The target is a DUF402 domain-containing protein from Microbacterium.

Target sequence: MTSSIRPGTKTHINWRKWDGGPHWVHEVVYLGRDEWGSWFGQRPGWRSHRPGRDTLLRTSCVMLLPDPAPGSDHGAEWILTVNAPPQRTRVYIDVAWEARWDRGSAEPTAIDMDLDVVRRTDQRGIYIDDEDEWEEHRVEYGYPLHVVNRLEIVTADLKQRVTARTAPFNEATTHPWFDVLEALDL

Starting binder: QEESAEARSRLFRRLIRKALRLIERLGAGDDELFNELYEAFVEAVKRGDPKELERLHAQLSKEMREQ

Co-folded model of the target and the binder:
């Protein structure tokens, strides 16, 4: 399956809230695919923004939009971001719903589901972030129970895999994509 | 030894850039060819072997001369 754009093409990853409200938009470049899914990157000075917040990256990162599980009707359930040194937040996984890149679309989309799995290089180590926001939003937005139950399983599994450094959450998987990002003439 | 490792890393990155430029030129106007060459390129980069990239670059260079 080929994407609607070539590797090396700039695009955006567009996040939204459960109710469809705007959330993060990341300026990215499409890097290509592997067995895990579709890879994207950002370079220093590139923009990430949401209502009320506009930031420019200080370091490069690569992002993985994983292929959904076979038979899934709701797309992927997370997006991986890996930040280049000296960024201390090295692995940042957004738990998501309907994370997908529709055939014919230039721009991937995802629903932010609040929870994050984080690996830092300092003493904080590996943890789940924004559990308070998760509890508030599941009530406020009315997340269906089956979604809540599924994503709690996904979040626990992600934390275990990040801790174990199993692919794709290891340097051997992500490092080549930083090399590709660096090589692009942008 | 540190300078030698850095020199190999710089060589590897240079080879990546050169191969990518040839793929972009060869695949200009031909998405199927571009995707085929790009997949081979990604596999070579993932293996991390400069000799494999050198061989790919040589093959791409030959194909460019023959176009």
């Amino acid at each position: 399956m080929t994407s609607s754009i070539r590797p090396g093409t700039k695009t955006h990853i567009n996040w939204r809230k459960w109710d469809g409200g705007p959330h993060w938009v990341h300026e990215v470049v499409y890097l290509g695919r592997d067995e895990w899914g579709s890879w994207f990157g950002q370079r220093p000075g590139w923009r990430s923004h949401r209502p009320g917040r506009d930031t420019l990256l200080r370091t490069s990162c690569v992002m993985l939009l994983p292929d959904p599980a076979p038979g899934s009707d709701h797309g992927a359930e997370w997006i991986l971001t890996v930040n280049a040194p000296p960024q201390r937040t090295r692995v940042y996984i957004d738990v998501a719903w309907e994370a997908r890149w529709d055939r014919g679309s230039a721009e991937p989309t995802a629903i932010d589901m609040d929870l994050d799995v984080v690996r830092r290089t300092d003493q904080r180590g590996i943890y789940i972030d924004d559990e308070d926001e998760w509890e508030e939003h599941r009530v406020e937005y009315g997340y269906p129970l089956h979604v809540v139950n599924r994503l709690e399983i996904v979040t626990a599994d992600l934390k275990q895999r990040v801790t174990a450094r199993t692919a794709p959450f290891n340097e051997a998987t992500t490092h080549p994509w930083f090399d590709v990002l660096e090589a692009l003439d942008l | 030894q540190e300078e030698s490792a850095e020199a190999r890393s710089r060589l590897f990155r240079r080879l990546i850039r050169k191969a990518l430029r040839l793929i972009e030129r060869l695949g200009a106007g031909d998405d199927e060819l571009f995707n085929e060459l790009y997949e081979a390129f990604v596999e070579a980069v993932k293996r991390g072997d400069p000799k494999e990239l050198e061989r790919l670059h040589a093959q791409l260079s030959k194909e460019m001369r023959e176009q």

None of these binders has been made or tested, so every structure and binding effect is a prediction.

Round 1 tries Y38R/K46A, both on the binder's second helix. Y38 rests against target P7 and L31 and hydrogen-bonds to the L31 backbone, while K46 touches target P176 and forms salt bridges with target D34 and E35. Against the starting design, our first baseline, the predicted hold is far looser. No reliable pose emerges, perhaps because an aromatic contact and a charge pairing vanish together.

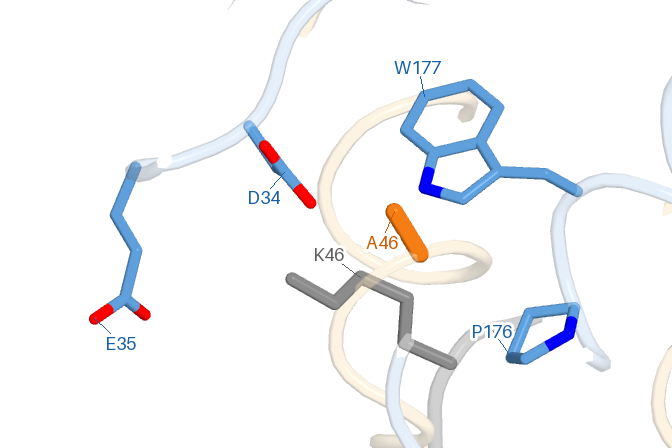
K46A near target D34, E35 and P176, with the old side chain gray, the new one orange and target residues blue. These views use one predicted model apiece and draw its polar contacts as dashes; the text counts only contacts that most of the models share.

Round 2 brings R17K/L37N. R17, on the first helix, lies against target A183, and L37, on the second, has no lasting target contact. Taking on this pair is predicted to improve binding. K17 still meets A183 and N37 stays off the target, so the contacts don't explain the gain. Both mutations join the baseline.

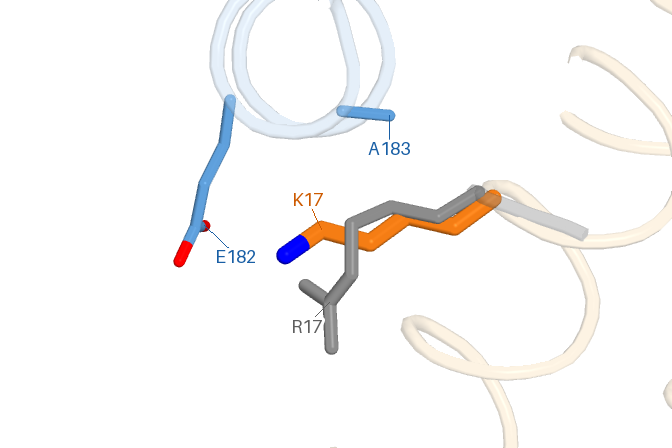
R17K beside target E182 and A183.

Round 3 tests F34T/K46R. The binder's F34 covers R6 and P7 in a target loop, and K46 pairs with the target's acidic D34 and E35. The change sharply decreases predicted affinity. T34 only grazes R6, R46 lies along target P176, W177 and V180 without salt bridges, and the binder shifts, losing first-helix contacts. Threonine may be too small to replace the ring.

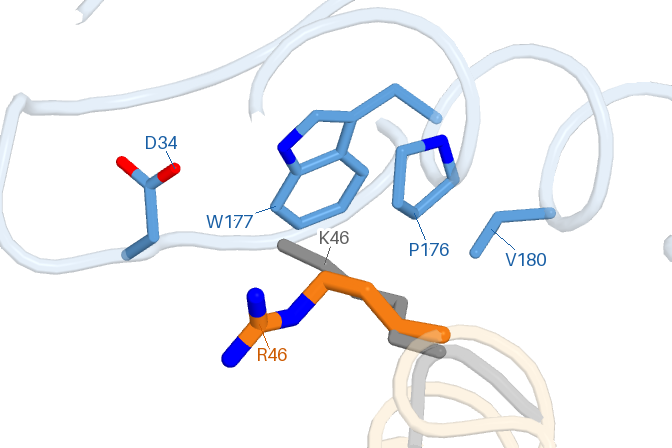
K46R near target D34, P176, W177 and V180, with the old binder laid onto the new pose.

Round 4 combines V42I/K46R, where V42 touches target W177 and K46 supplies the salt bridges. The modelled hold is neither firmer nor looser, so the baseline stays. I42 keeps the W177 contact, and R46 still pairs with target E35. Arginine seems tolerable here, which points toward F34T as the trouble in round 3.

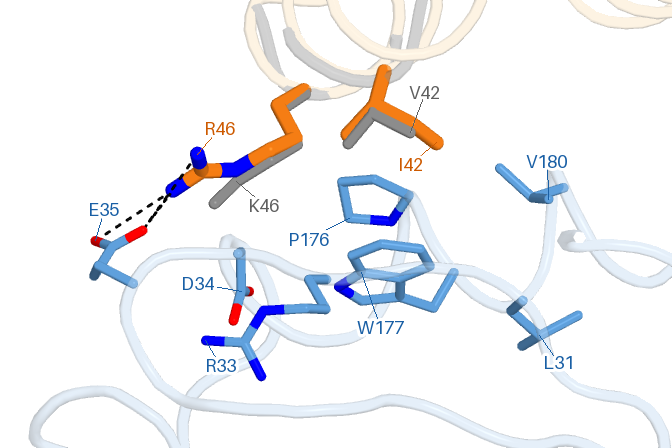
V42I/K46R near target D34, E35, P176 and W177.

Round 5, F34L/K46L, puts leucine in place of both the ring over target R6 and P7 and the lysine beside target D34 and E35. The expected result is a large loss of binding. The binder finds no dependable pose. Leucine has neither a flat face nor a charge, and either absence could matter.

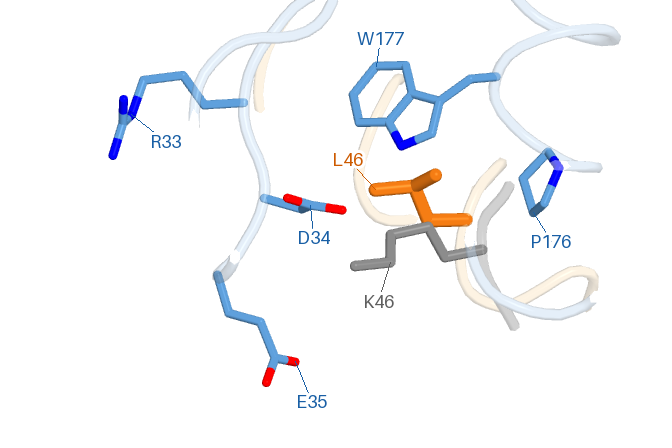
K46L near target D34, E35, P176 and W177.

Round 6 tries R13I/F34Y. R13, on the first helix, brushes target E182, and F34 lies over target R6 and P7. Predicted affinity is essentially unaltered, and neither mutation is kept. Y34 preserves both contacts, suggesting that an aromatic ring suits this spot. I13 meets target D179, E182 and A183, while the binder's L20 loses target L184.

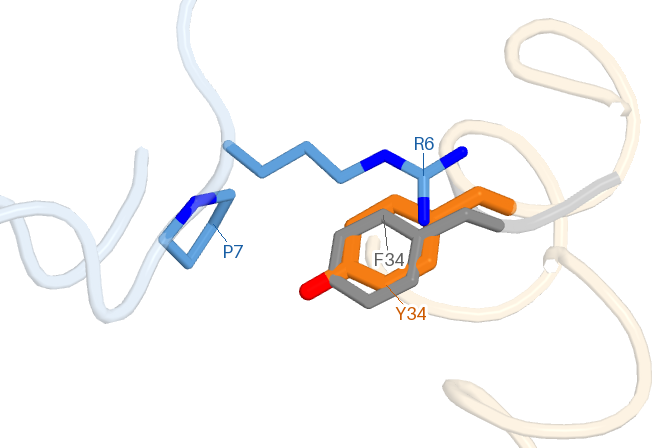
F34Y beside target R6 and P7.

Round 7 is K17Y/F41I. K17 touches target A183, and F41, on the second helix, just reaches target V180. The computed grip is about as firm as the baseline's, which stands. Y17 spans A183 and target D185, I41 has no stable contact, and the binder's R13 gains a salt bridge to target D179. Small gains and losses may cancel.

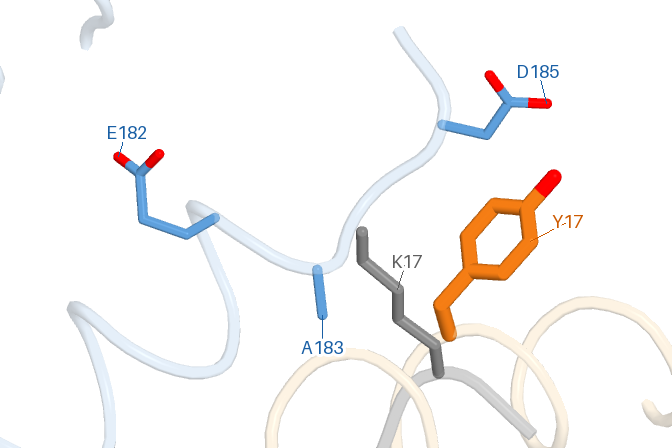
K17Y near target E182, A183 and D185.

Round 8 tests K17Y/G27A, changing the lysine at target A183 and the glycine whose backbone hydrogen-bonds to target R6. This pair is predicted to cost binding. A27 keeps the hydrogen bond, but Y17 now only skims A183. Since K17Y appeared in a neutral pair before, suspicion falls on G27A. The end of the first helix may need glycine's backbone freedom.

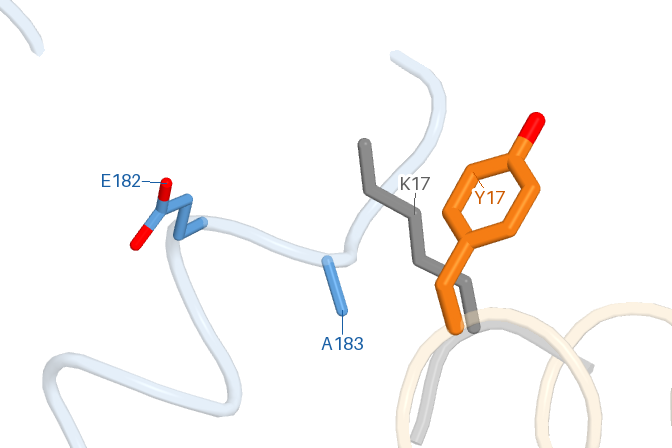
K17Y near target E182 and A183.

Round 9 brings F12V/G27S, both on the first helix. F12 lightly touches target D179, and G27 makes the backbone bond to target R6. Predicted affinity drops steeply. V12 still grazes D179, but S27 loses R6 and the binder's L20 loses target L184. That fits a preference for glycine, though shrinking F12 could also contribute.

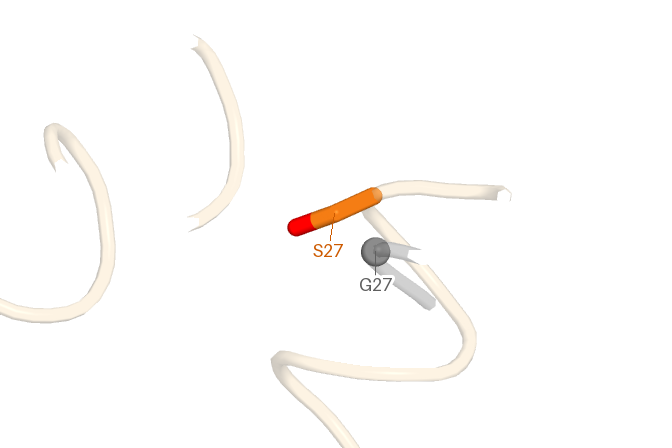
G27S, with no target residue close enough to be drawn.

Round 10, Y38M/K46F, replaces the tyrosine at target P7 and L31 and the lysine at target D34, E35 and P176. The modelled hold is much weaker than the baseline's. No trustworthy pose results. Methionine lacks tyrosine's ring and hydroxyl, and phenylalanine cannot pair with acids, so greasy bulk seems a poor substitute.

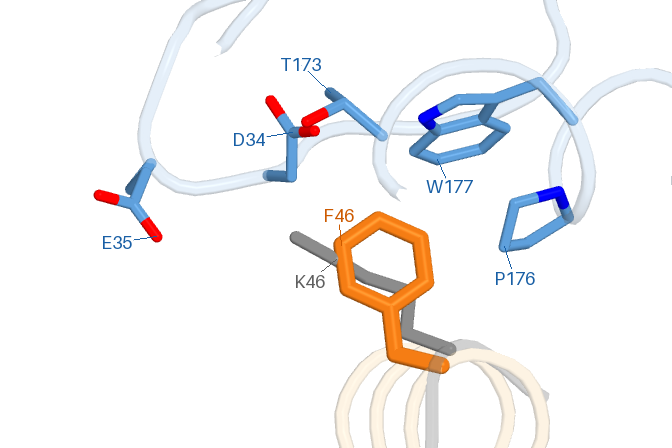
K46F near target D34, E35, P176 and W177.

Round 11 tries R13N/L20I. R13 has a faint contact with target E182, and L20 nestles against target A183 and L184. Adopting these would be expected to weaken binding. N13 brushes target D179, and I20 keeps both of leucine's partners. The contacts explain little, although both new residues favor helices less than the old ones.

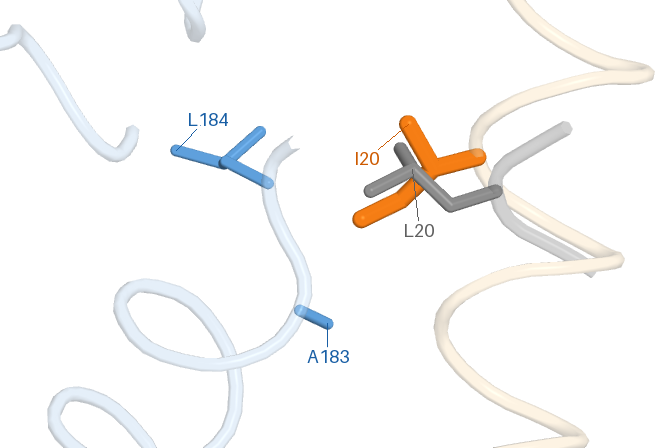
L20I beside target A183 and L184.

Round 12 tests R13P/K46V, changing the arginine near target E182 and the lysine that pairs with target D34 and E35. The change lowers predicted affinity. P13 is out of contact, and V46 touches only target W177. The missing salt bridges could be responsible, as could a proline straining the first helix.

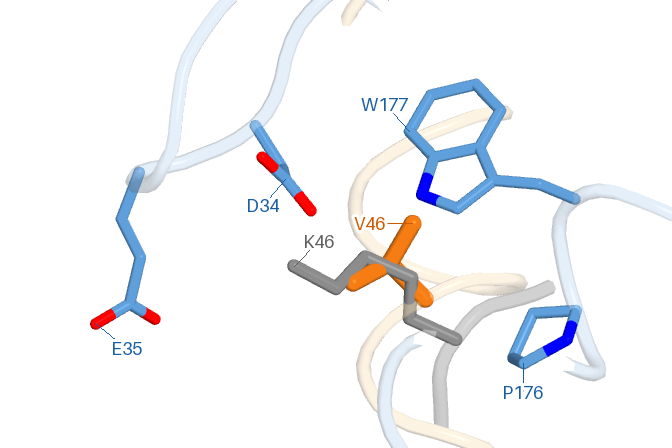
K46V near target D34, E35, P176 and W177.

Round 13 is F12T/L20M. F12 skims target D179, and L20 sits against target A183 and L184. The computed hold is looser than the baseline's. M20 retains both contacts, T12 has none, and the binder's E24 comes close to target D185. Repulsion between those acids may contribute, as may methionine's greater flexibility.

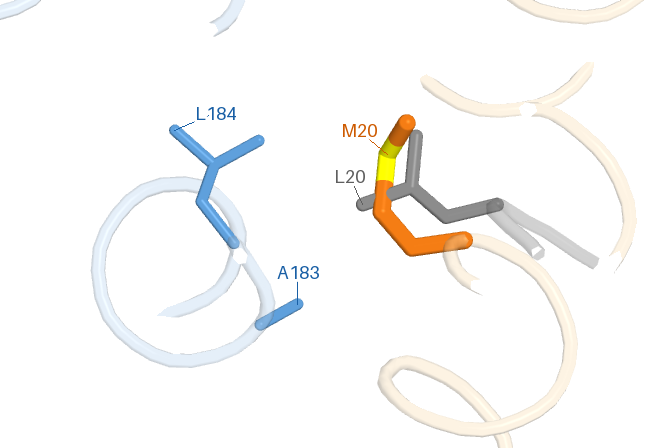
L20M beside target A183 and L184.

Round 14 combines D30W/Y38V. D30, in a binder loop, grazes target R6, while Y38 meets target P7 and L31. The predicted result is a heavy loss of binding. There is no credible pose. Valine probably cannot fill tyrosine's space or replace its hydrogen bond, though a bulky tryptophan in the loop may also hurt.

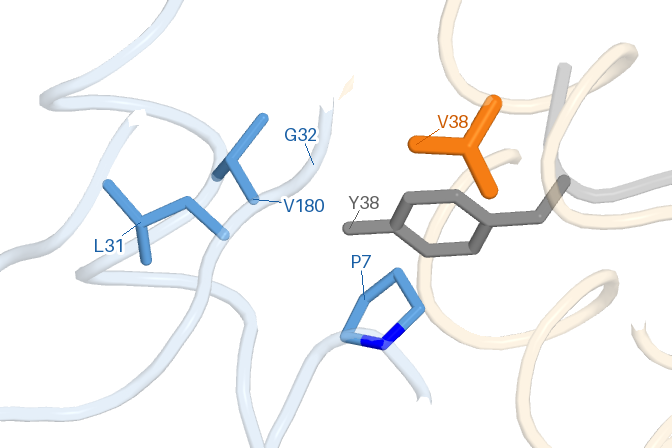
Y38V near target P7, L31, G32 and V180.

Round 15 tries F34L/V45L on the second helix, where F34 covers target R6 and P7 and V45 touches target P176. Modelled affinity falls a long way. L34 scarcely reaches R6, L45 is off the target, and the binder shifts so that its Y38 loses contact with target L31. Losing the ring at 34 again looks costly, though V45L may share the blame.

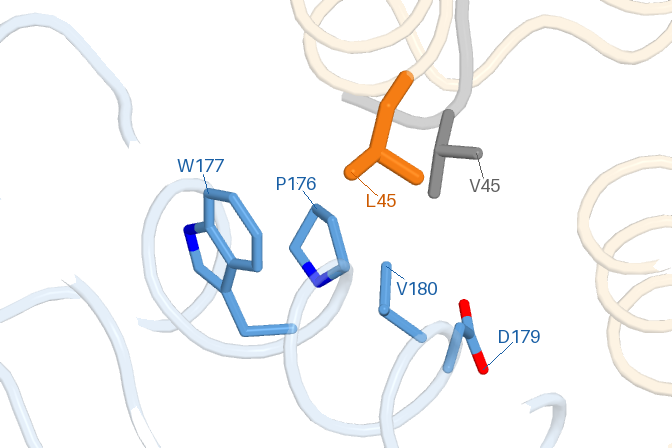
V45L near target P176, W177, D179 and V180.

Round 16 brings S9Y/R13K on the first helix. S9 has no consistent target contact, and R13 only brushes target E182. The predicted hold is firmer than the baseline's. Y9 lies against target H175 and D179 and hydrogen-bonds to D179, while K13 forms a salt bridge with E182. Together they appear to extend the interface along the target's helix, and both are carried forward.

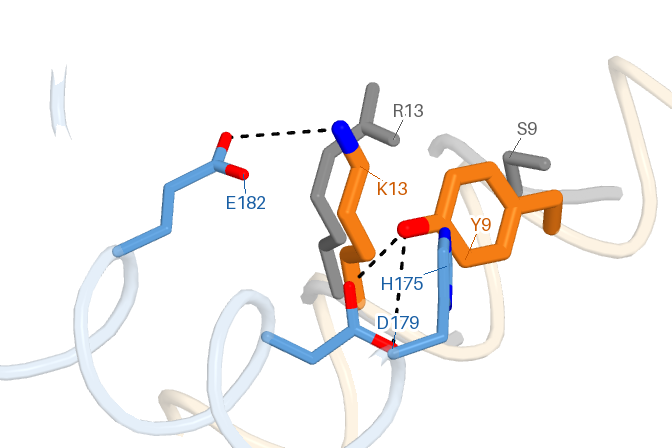
S9Y/R13K beside target H175, D179 and E182.

Round 17 tests L20A/P50L. L20 rests against target A183 and L184, and P50, on the third helix, makes no lasting target contact. Taking these on is predicted to reduce binding. A20 hardly reaches A183, L50 stays off the target, and the binder's Y9 loses its packing against target D179. Alanine is probably too short for this hydrophobic patch.

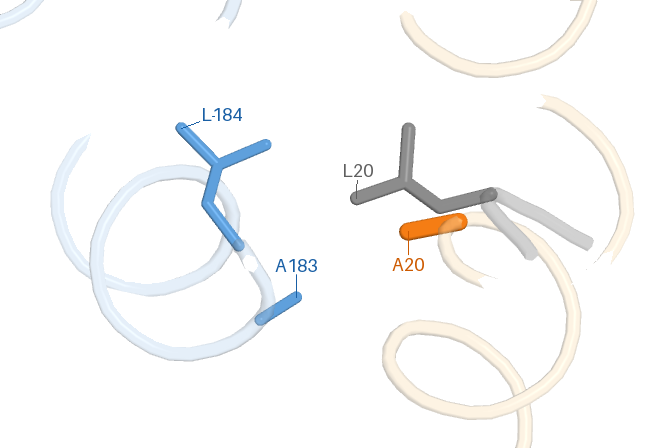
L20A beside target A183 and L184.

The best design is the one from round 16, carrying S9Y/R13K/R17K/L37N. It is predicted to bind better than the start, with a confidently modelled interface.

Final binder: QEESAEARYRLFKRLIKKALRLIERLGAGDDELFNENYEAFVEAVKRGDPKELERLHAQLSKEMREQ

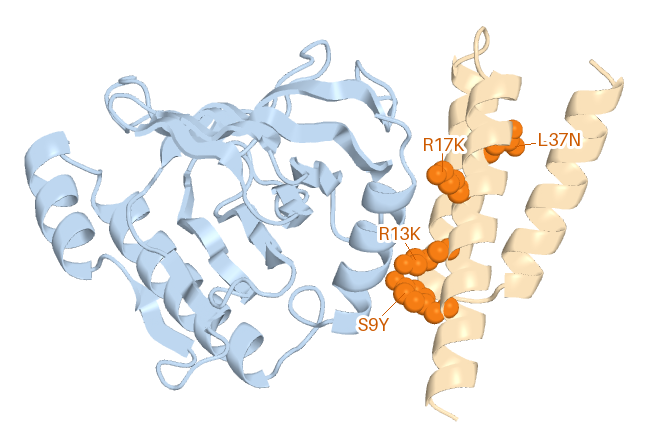
The final complex, with the target pale blue, the binder pale orange and side chains that differ from the start shown as orange spheres.

Because mutations came in pairs, the lessons for single positions are inferences. On the binder's second helix, the predictions favor an aromatic ring at 34 over target R6 and P7, tyrosine at 38 against target P7 and L31, and a positive charge at 46 for target D34 and E35. Valine or isoleucine at 42 suits target W177, and valine at 45 suits target P176. The binder's D31, never varied, pairs with target R6.

On the first helix, they favor tyrosine at 9 with lysine at 13, facing target H175, D179 and E182, alongside the unchanged I16 at target D179. Leucine is preferred at 20 for target A183 and L184, and glycine at 27 beside target R6. The changes to avoid are removing the rings at 34 or 38, neutralizing 46, and replacing L20 or G27, since every variant that does any of these has weaker predicted binding.